The target is an NAD(P)-binding domain-containing protein from Thermus scotoductus.

Target sequence: MLGLIGLGRMGLSMAKRWRARSLPVVGYDPDLEAQARARKEGIRVASSLADLAGQLTSPKTFWLMVPAGAVDSVLEGLAPYLSPEDLVVDGGNSFYRESQRRGEALAQKGVGFVDVGVSGFPG

Starting nanobody, numbered sequentially along the chain: QVQLVESGGGLVQPGRSLRLSCAASGYATLILFLAWYRQAPGKQRELVASIILGEFIKYADSVKGRFTISRDNGKNTVYLQMNSLKPEDTAVYYCNVNGGRYWGQGTQVTVSS

Modelled complex:
């Protein structure tokens, strides 16, 4: 079970791809309209970050599909739910220095962080 | 105990090929992300290639078309096939699993005439 944060156009597209491959996913987005669109596509959507984390089995994987400027805010909101061996994936276009800083900070808690970029995903 | 062991490096002439291997052991968790990084003297460690969920592959622009990342689905082993090597590829190459804090000693690749 993978957690997907960010249900805009790209995040929803990824969620649909994962469902087609029978990879279980639970999505979340603070925007209620984005949640409604995802549910119409058959995507399971959590009501909060707490609800999302509660639906994942440890070690948890959170895949972020959010604007680069929102990544730190999402990480702050996730912090209470992150445990050693959890993985955070930044699927957005973050600047490498910011990704390095975030990875170092999370590593102090035993949490993995990777920056894979949206444009780097082959079909 | 988590261990990552890189191998396959060496000294080669420009235009030659090398195949790097990374063996991962001691992991209790599912390996979702596998990557090769490299660090040249005086530079920051940079991503060379990654594969996540066995599906999503990314390459640094400088190696696209020359390097290929792959994994052995039956083992926790990731490979980097490096073709058409250039002096600019000279670096210590490291593998990383699930974005974690564990790094091996790396394997030196030196491309020089």
């Amino acid at each position: 079970m993978l957690g997907l944060i960010g249900l805009g156009r790209m995040g929803l597209s990824m969620a649909k791809r994962w469902r087609a491959r029978s990879l279980p996913v639970v999505g979340y987005d603070p925007d209620l309209e984005a949640q409604a669109r995802a549910r119409k596509e058959g995507i399971r959507v959590a009501s909060s970050l707490a609800d999302l984390a509660g639906q994942l089995t440890s070690p948890k994987t959170f895949w972020l599909m959010v604007p680069a400027g929102a990544v730190d805010s999402v990480l702050e909101g996730l912090a209470p739910y992150l445990s050693p061996e959890d993985l955070v994936v930044d699927g957005g276009n973050s600047f490498y220095r910011e990704s390095q800083r975030r990875g170092e900070a999370l590593a102090q808690k035993g949490v993995g962080f990777v920056d894979v970029g949206v444009s780097g995903f082959p079909g | 105990q988590v261990q990552l062991v890189e191998s396959g490096g060496g000294l080669v002439q420009p235009g030659r090929s090398l195949r790097l291997s990374c063996a991962a052991s001691g992991y209790a968790t599912l390996i979702l992300f596998l990557a090769w990084y490299r660090q040249a003297p005086g530079k920051q460690r940079e991503l060379v290639a990654s594969i996540i969920l066995g599906e999503f592959i990314k390459y640094a622009d400088s190696v696209k078309g020359r390097f290929t990342i792959s994994r052995d689905n039956g083992k926790n082993t990731v490979y980097l096939q490096m073709n058409s090597l250039k002096p600019e590829d000279t670096a210590v190459y490291y593998c990383n699993v699930n974005g974690g804090r564990y790094w091996g000693q790396g394997t030196q690749v030196t491309v020089s005439s």

Every structure and every effect on binding described here is a computational prediction, not a measurement.

## Design 1: Y27W

Y27W, in the binder's CDR1, leaves predicted binding essentially unchanged. The starting nanobody cannot be placed on the target with confidence, and swapping one aromatic side chain for a larger one does not alter that. With no reliable contacts to compare, the starting sequence remains the template.

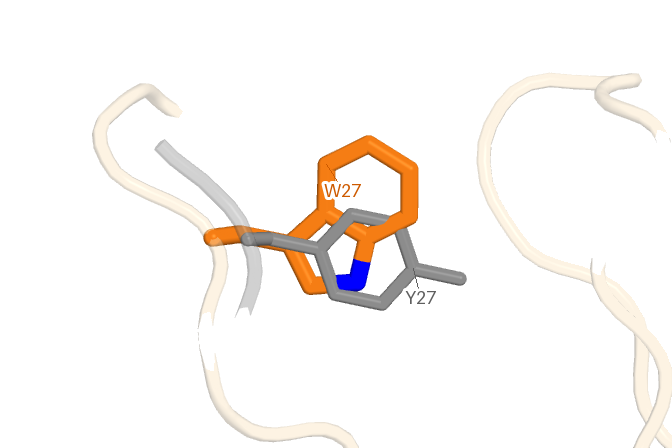
Y27W, with the old binder overlaid on the new pose, the old side chain gray and the new one orange; target residues, blue in these close-ups, are too distant to appear. These views use one predicted model apiece and draw its polar contacts as dashes; a bond that most other predictions lack is treated as absent in the text.

## Design 2: L32Y+F56K+K58R

L32Y+F56K+K58R is predicted to destabilize the complex. The edits put a bulkier, more polar residue in CDR1, and in CDR2 replace an aromatic ring with a positive charge and exchange one basic residue for another. Neither sequence has a trustworthy pose, so contacts cannot explain the decline. The template stays as it is.

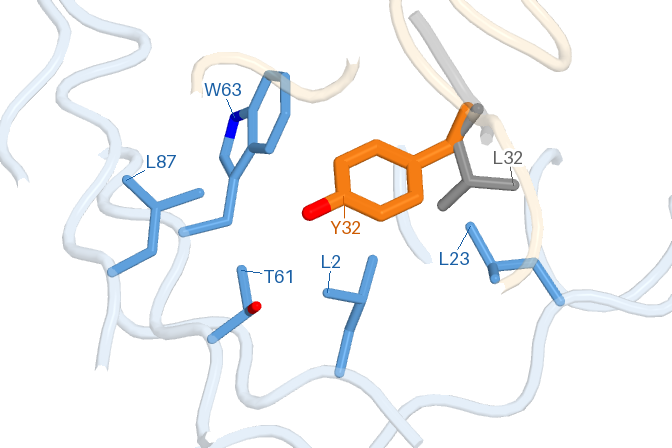
L32Y near target L2, L23, T61, W63 and L87, with the old binder overlaid on the new pose.

## Design 3: T29S+F33Y+N98Q

With T29S+F33Y+N98Q, predicted binding is improved, and the nanobody now takes up a defined position. In CDR1, S29 hydrogen bonds to the backbone of target S58, while Y33 lies against the hydrophobic strand residues L87 and V114 of the target. In CDR3, Q98 hydrogen bonds to target T61 and rests against target L87.

Glutamine is one carbon longer than asparagine, which may let its amide reach a partner while its stem covers a nonpolar neighbor. Any of the edits could be responsible, though, and all three enter the new template.

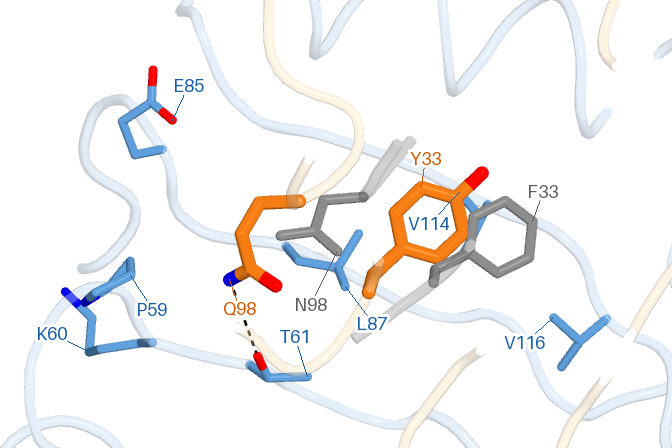
N98Q and F33Y among target residues including T61, E85, L87 and V114.

## Design 4: E55D+F56Q+Q98W

Predicted binding is sharply reduced by E55D+F56Q+Q98W, and the pose becomes uncertain again. In the template, CDR2 residue E55 forms salt bridges with R17 and R21 on a target helix, and F56 nestles against target M14, W63 and F121.

Aspartate keeps the charge but has less reach, glutamine is a poor substitute for a ring among hydrophobic residues, and tryptophan at 98 is much bulkier than the glutamine that bonds to target T61. Each is a plausible cost, and none is carried forward.

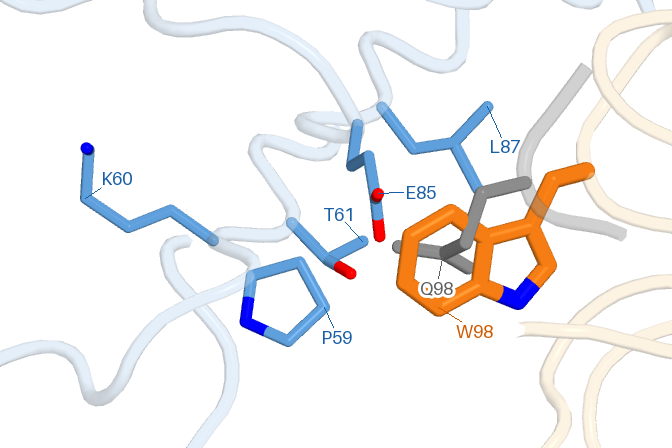
Q98W beside target P59, K60, T61, E85 and L87.

## Design 5: Y27L+I52S+G99S

Y27L+I52S+G99S is predicted to destabilize the complex severely, leaving no dependable pose. The template's Y27 hydrogen bonds to target E85, which a leucine side chain cannot do. Its I52, in CDR2, sits against target W63 and V116, where a small polar serine would probably leave a hydrophobic surface poorly covered. G99, in CDR3, only grazes target G112. The effects cannot be separated, and the template is kept.

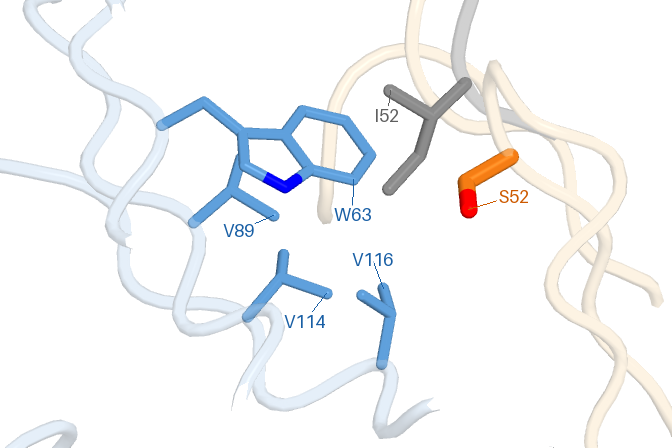
I52S facing target W63, V89, V114 and V116.

## Design 6: S29L+E55Q+Q98F

For S29L+E55Q+Q98F, the outcome is a large drop in predicted binding. The binder no longer settles in one credible place. All three edits take away polar chemistry that the template uses: the hydroxyl of S29 by the backbone of target S58, the charge of E55 facing target R17 and R21, and the amide of Q98 at target T61. Larger hydrophobic groups apparently do not make up for this combined loss, and the edits are dropped.

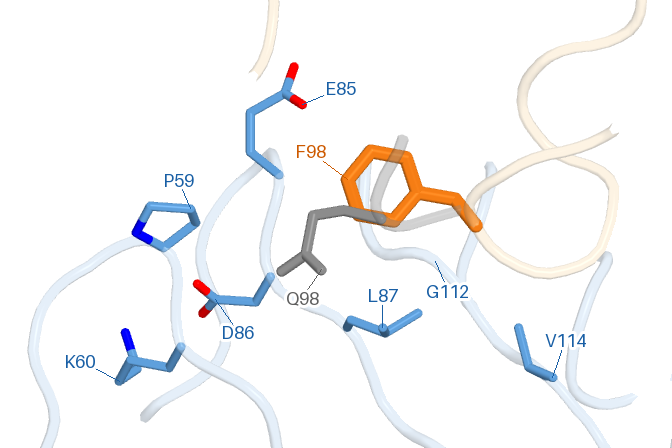
Q98F surrounded by target residues including P59, E85, L87 and V114.

## Design 7: I52V+L53K+E55Y

I52V+L53K+E55Y, all in CDR2, greatly reduces predicted binding, and the pose is again unreliable. In the template, L53 sits among target W18, L23 and W63, a nonpolar setting likely to be unfavorable for a lysine charge. Valine at 52 offers less surface to target W63 and V116, and tyrosine at 55 cannot form salt bridges with the target arginines. The design 3 sequence continues as the template.

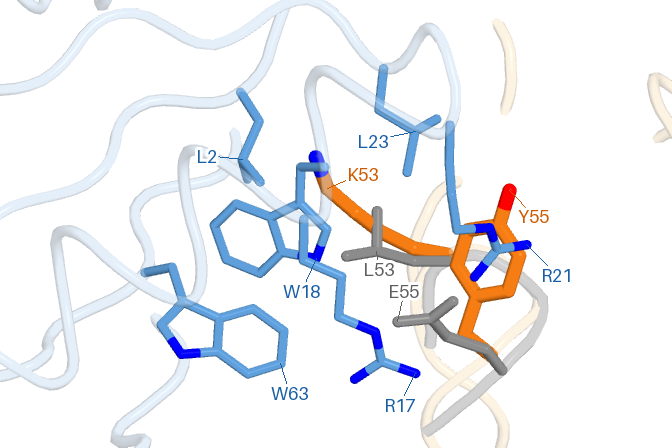
E55Y and L53K near target R17, W18, R21, L23 and W63, with the variant overlaid on the earlier design's pose.

## Design 8: G99L

On its own, G99L is predicted to destabilize the complex. The template's glycine makes only glancing contact with target G112, and the leucine variant cannot be positioned with confidence. In this template the CDR3 loop may need glycine's flexibility or lack room for a side chain, but the contacts do not settle the question. The template keeps G99.

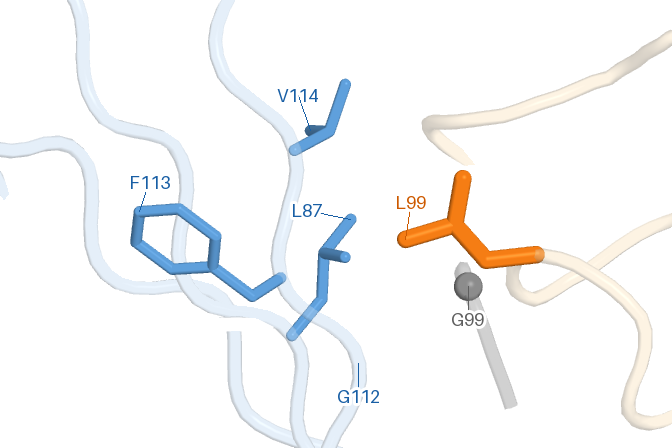
G99L next to target L87, G112, F113 and V114.

## Design 9: S29N+G99Q+G100K

Predicted binding falls steeply with S29N+G99Q+G100K, and no convincing pose remains. Both CDR3 glycines lie at the fringe of target G112 in the template, and long polar side chains there could crowd the strand or change the loop's shape. Asparagine at 29 can still hydrogen bond, though perhaps not with the geometry serine uses at target S58. None of the edits is retained.

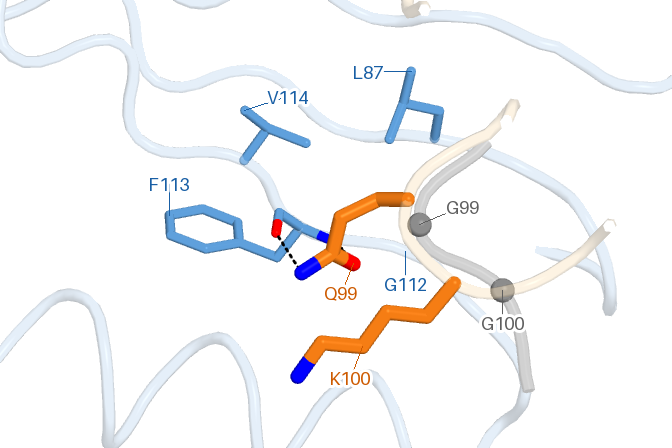
G99Q and G100K alongside target L87, G112, F113 and V114.

## Design 10: L53V

The single edit L53V is predicted to stabilize the complex. Valine touches the same target residues as leucine did, W18, L23 and W63, and the new contacts appear elsewhere. Binder I52 now reaches target V89, and Q98 adds a hydrogen bond to the backbone of target E85.

A shorter side chain that is still hydrophobic may let the whole binding face seat more closely. This design becomes the template.

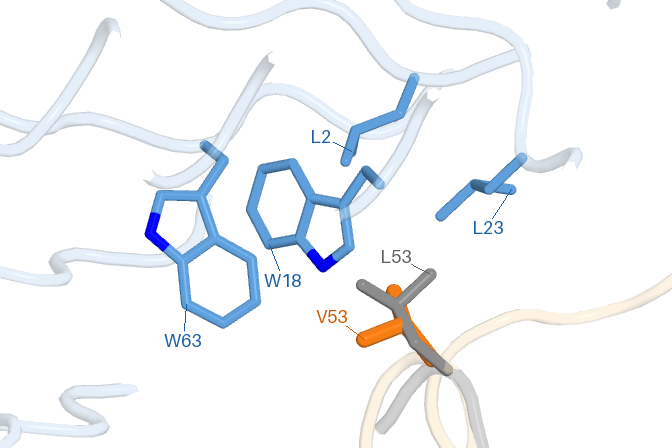
L53V amid target L2, W18, L23 and W63.

## Design 11: S29G+Y33P+Y59S

S29G+Y33P+Y59S leaves predicted binding greatly reduced, with the binder's placement in doubt. Glycine removes the hydroxyl at the site of the hydrogen bond to target S58. Proline removes the ring that covers target L87 and V114, and may also distort the binder's backbone. Y59, in CDR2, has no consistent contact with the target, so any effect of changing it is probably indirect. The template is unaltered.

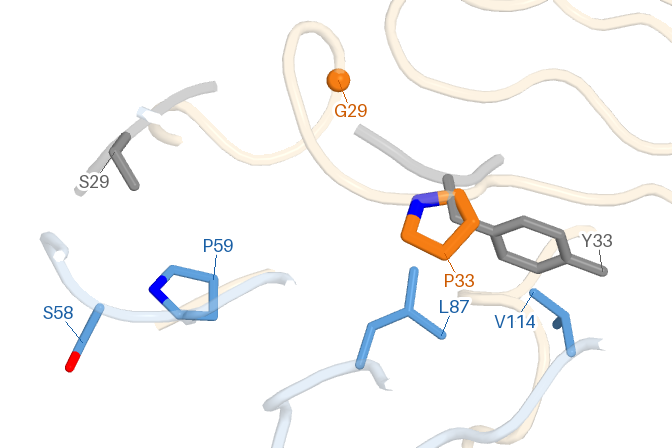
Y33P and S29G near target S58, P59, L87 and V114, with the variant overlaid on the earlier design's pose.

## Design 12: Y27W+A28G+G99L

Predicted binding is improved with Y27W+A28G+G99L. W27 gives up tyrosine's hydrogen bond to target E85, but stays against that residue and extends onto target P59, a natural partner for an aromatic ring. G28 brushes the target loop from T57 to P59, where alanine had no lasting contact. L99 now lies against target L87 and G112. Meanwhile, binder I52 loses touch with target V89, and binder R101 with target G110.

Earlier, Y27W alone was neutral and G99L alone was unfavorable in the predictions. Here they come with A28G and a template containing V53, so their value seems to depend on the surrounding sequence. All three edits join the template.

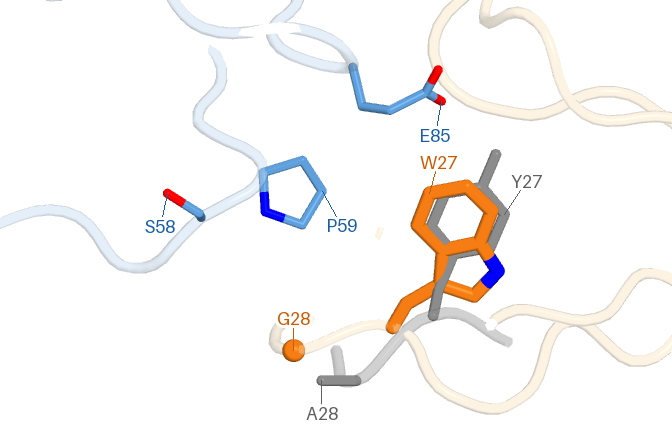
Y27W and A28G beside target S58, P59 and E85.

## Design 13: L32M

L32M, in CDR1, is predicted to stabilize the complex. Leucine contacts target L2 and T61, and methionine keeps both while also reaching target L23. Its longer, unbranched side chain can probably bend into a hydrophobic space that leucine leaves unfilled. M32 is carried forward.

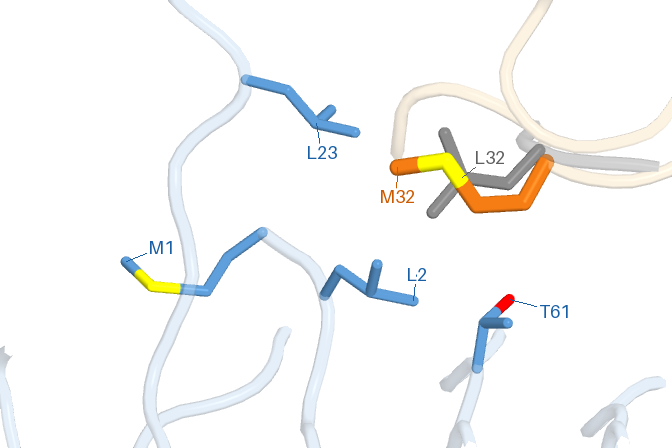
L32M against target M1, L2, L23 and T61.

## Design 14: M32V

With M32V, predicted binding is reduced. Valine retains target T61 and picks up target W63, but loses target L2 and L23. Other binder contacts go too: I31 with target P59, Y33 with target L87, and the hydrogen bond from E55 to target W18. A new salt bridge between binder R101 and target E85 evidently does not compensate.

Methionine, leucine and valine together suggest that this position benefits from hydrophobic reach toward target L2. The template keeps M32.

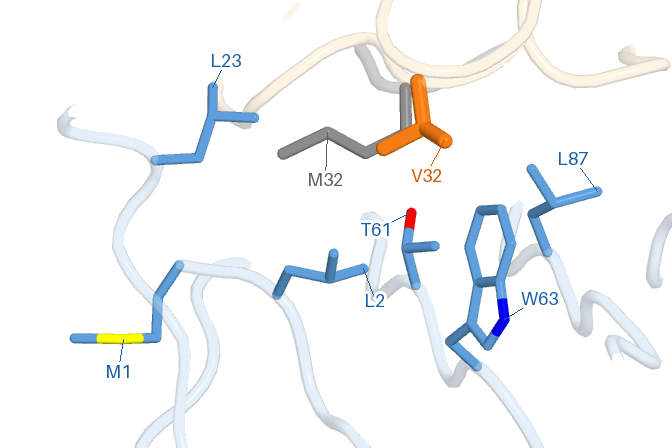
M32V among target residues including L2, L23, T61 and W63.

## Design 15: E55P+L99N+R101K

E55P+L99N+R101K is predicted to destabilize the complex substantially. P55 only skims target R21, giving up the salt bridges to target R17 and R21 and the hydrogen bond to target W18. N99 trades leucine's contacts with target G112 and F113 for a hydrogen bond to the F113 backbone and contact with target V114. K101 has no stable partner, whereas R101 made a backbone hydrogen bond with target E85.

Binder I52 shifts from target V114 to V89, while I31 leaves target P59 and V53 leaves target W18. The missing salt bridges are a likely cost, but E55 is never changed alone. The template stands.

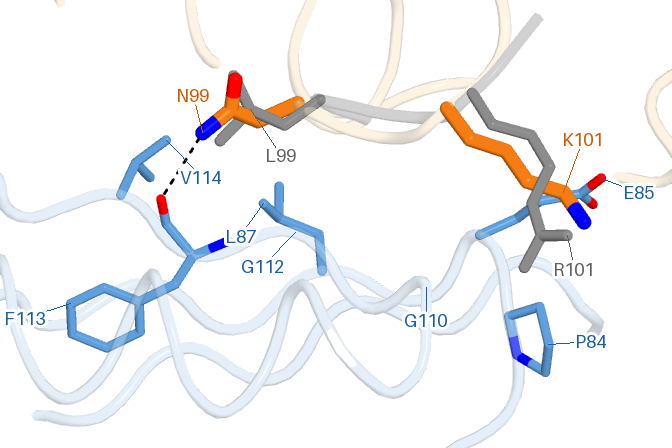
L99N and R101K near target residues including E85, G112, F113 and V114.

## Design 16: L30I+L34M+G100T

L30I+L34M+G100T improves predicted binding. In CDR1, I30 meets target L23, where leucine had no regular contact, and position 34 makes no steady contact as either residue. In CDR3, G100 was only just touching target E85, and T100 now hydrogen bonds to it, a good use of a hydroxyl beside a carboxylate.

The interface also rearranges. Binder S29 gains contact with target P59, and K58 bonds to the backbone of target D115. M32 exchanges target L23 and T61 for W63, and I31 loses target P59. The three edits pass together into the template.

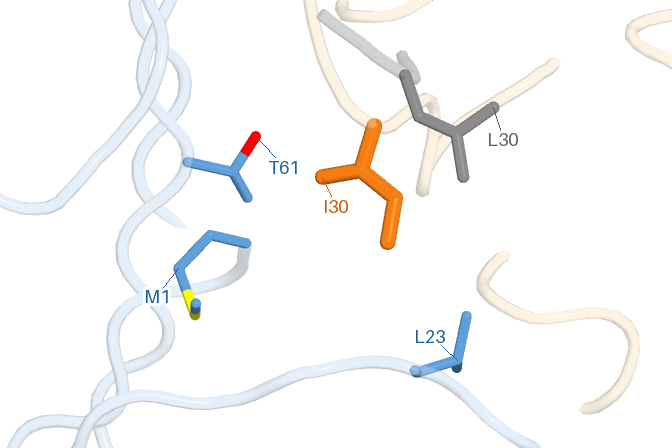
L30I by target M1, L23 and T61.

## Design 17: I30L

Reverting one of those edits with I30L leaves predicted binding about the same. Isoleucine's contact with target L23 gives way to light touches on target M1, L2, L23 and T61. Either side chain seems acceptable here, which suggests that the previous gain owes more to G100T, L34M or both. I30 stays in the template.

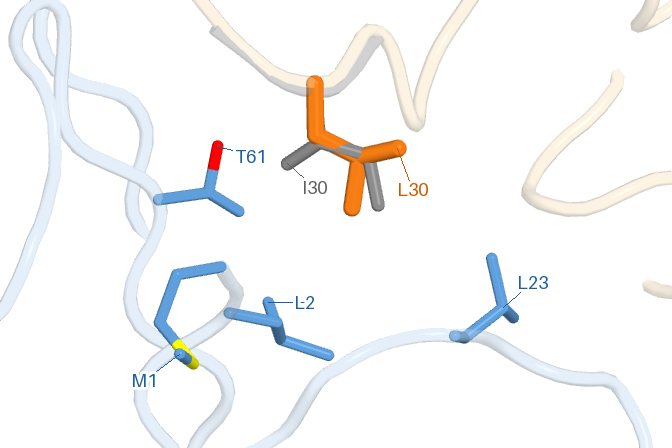
I30L next to target M1, L2, L23 and T61.

## Design 18: S29G

S29G is predicted to destabilize the complex. In the template, serine fits against target T57 and P59 and hydrogen bonds to the P59 backbone. Glycine manages only a bond between its own backbone and that of target S58. Binder I30 also loses target L23, although M32 regains target T61 and V53 regains target W18 and L23.

Serine's small polar side chain probably helps hold CDR1 against this target loop, and it is retained.

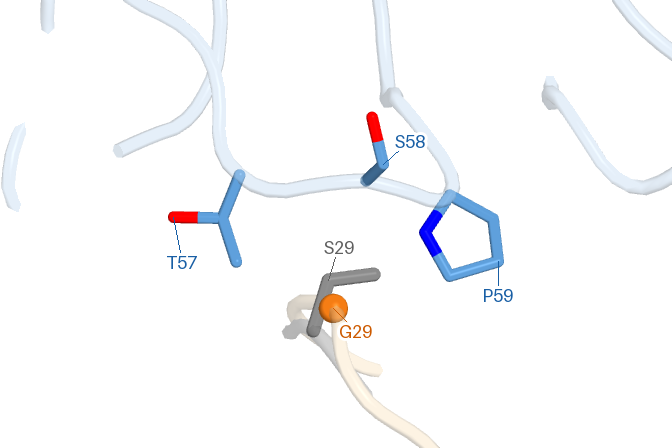
S29G along target T57, S58 and P59.

## The resulting design

Design 16 is the best overall, with a confidently modelled interface and far better predicted binding than the starting nanobody. It carries Y27W+A28G+T29S+L30I+L32M+F33Y+L34M+L53V+N98Q+G99L+G100T.

Final sequence: QVQLVESGGGLVQPGRSLRLSCAASGWGSIIMYMAWYRQAPGKQRELVASIIVGEFIKYADSVKGRFTISRDNGKNTVYLQMNSLKPEDTAVYYCNVQLTRYWGQGTQVTVSS

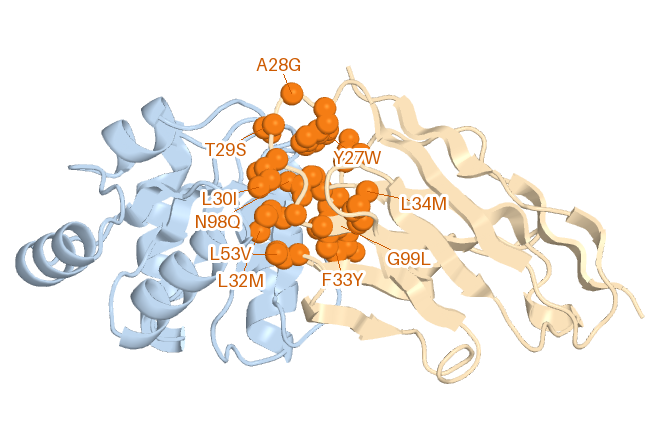
The whole final complex, with the target pale blue, the binder pale orange and the side chains that differ from the start shown as orange spheres.

## What this target wants

The predictions favor a hydrophobic center over the target's strands. Binder M32 meets target L2 and W63, Y33 covers target V114, and I52 and F56 flank target W63. L99 lies on target L87, G112 and F113, though it is favorable only in the later sequence context. Single edits give the clearest guidance on size: flexible methionine is preferred to leucine or valine at 32, and compact valine to leucine at 53. Position 30 accepts isoleucine or leucine.

Around that center, the predictions favor well-matched polar partners. Serine at 29 bonds to the target loop at P59, with W27 resting alongside. Glutamate at 55 pairs with target R17 and R21, K58 reaches the backbone of target D115, and glutamine at 98 bonds to target T61. Target E85 takes a hydrogen bond from T100, a salt bridge from R101 and contact from Y102.

The predictions argue against glycine at 29 and valine at 32, each tested alone. On weaker evidence from combined edits, they also argue against replacing E55, putting an aromatic residue at 98, introducing proline at 33, and placing polar or charged side chains at the hydrophobic positions 52, 53 and 56.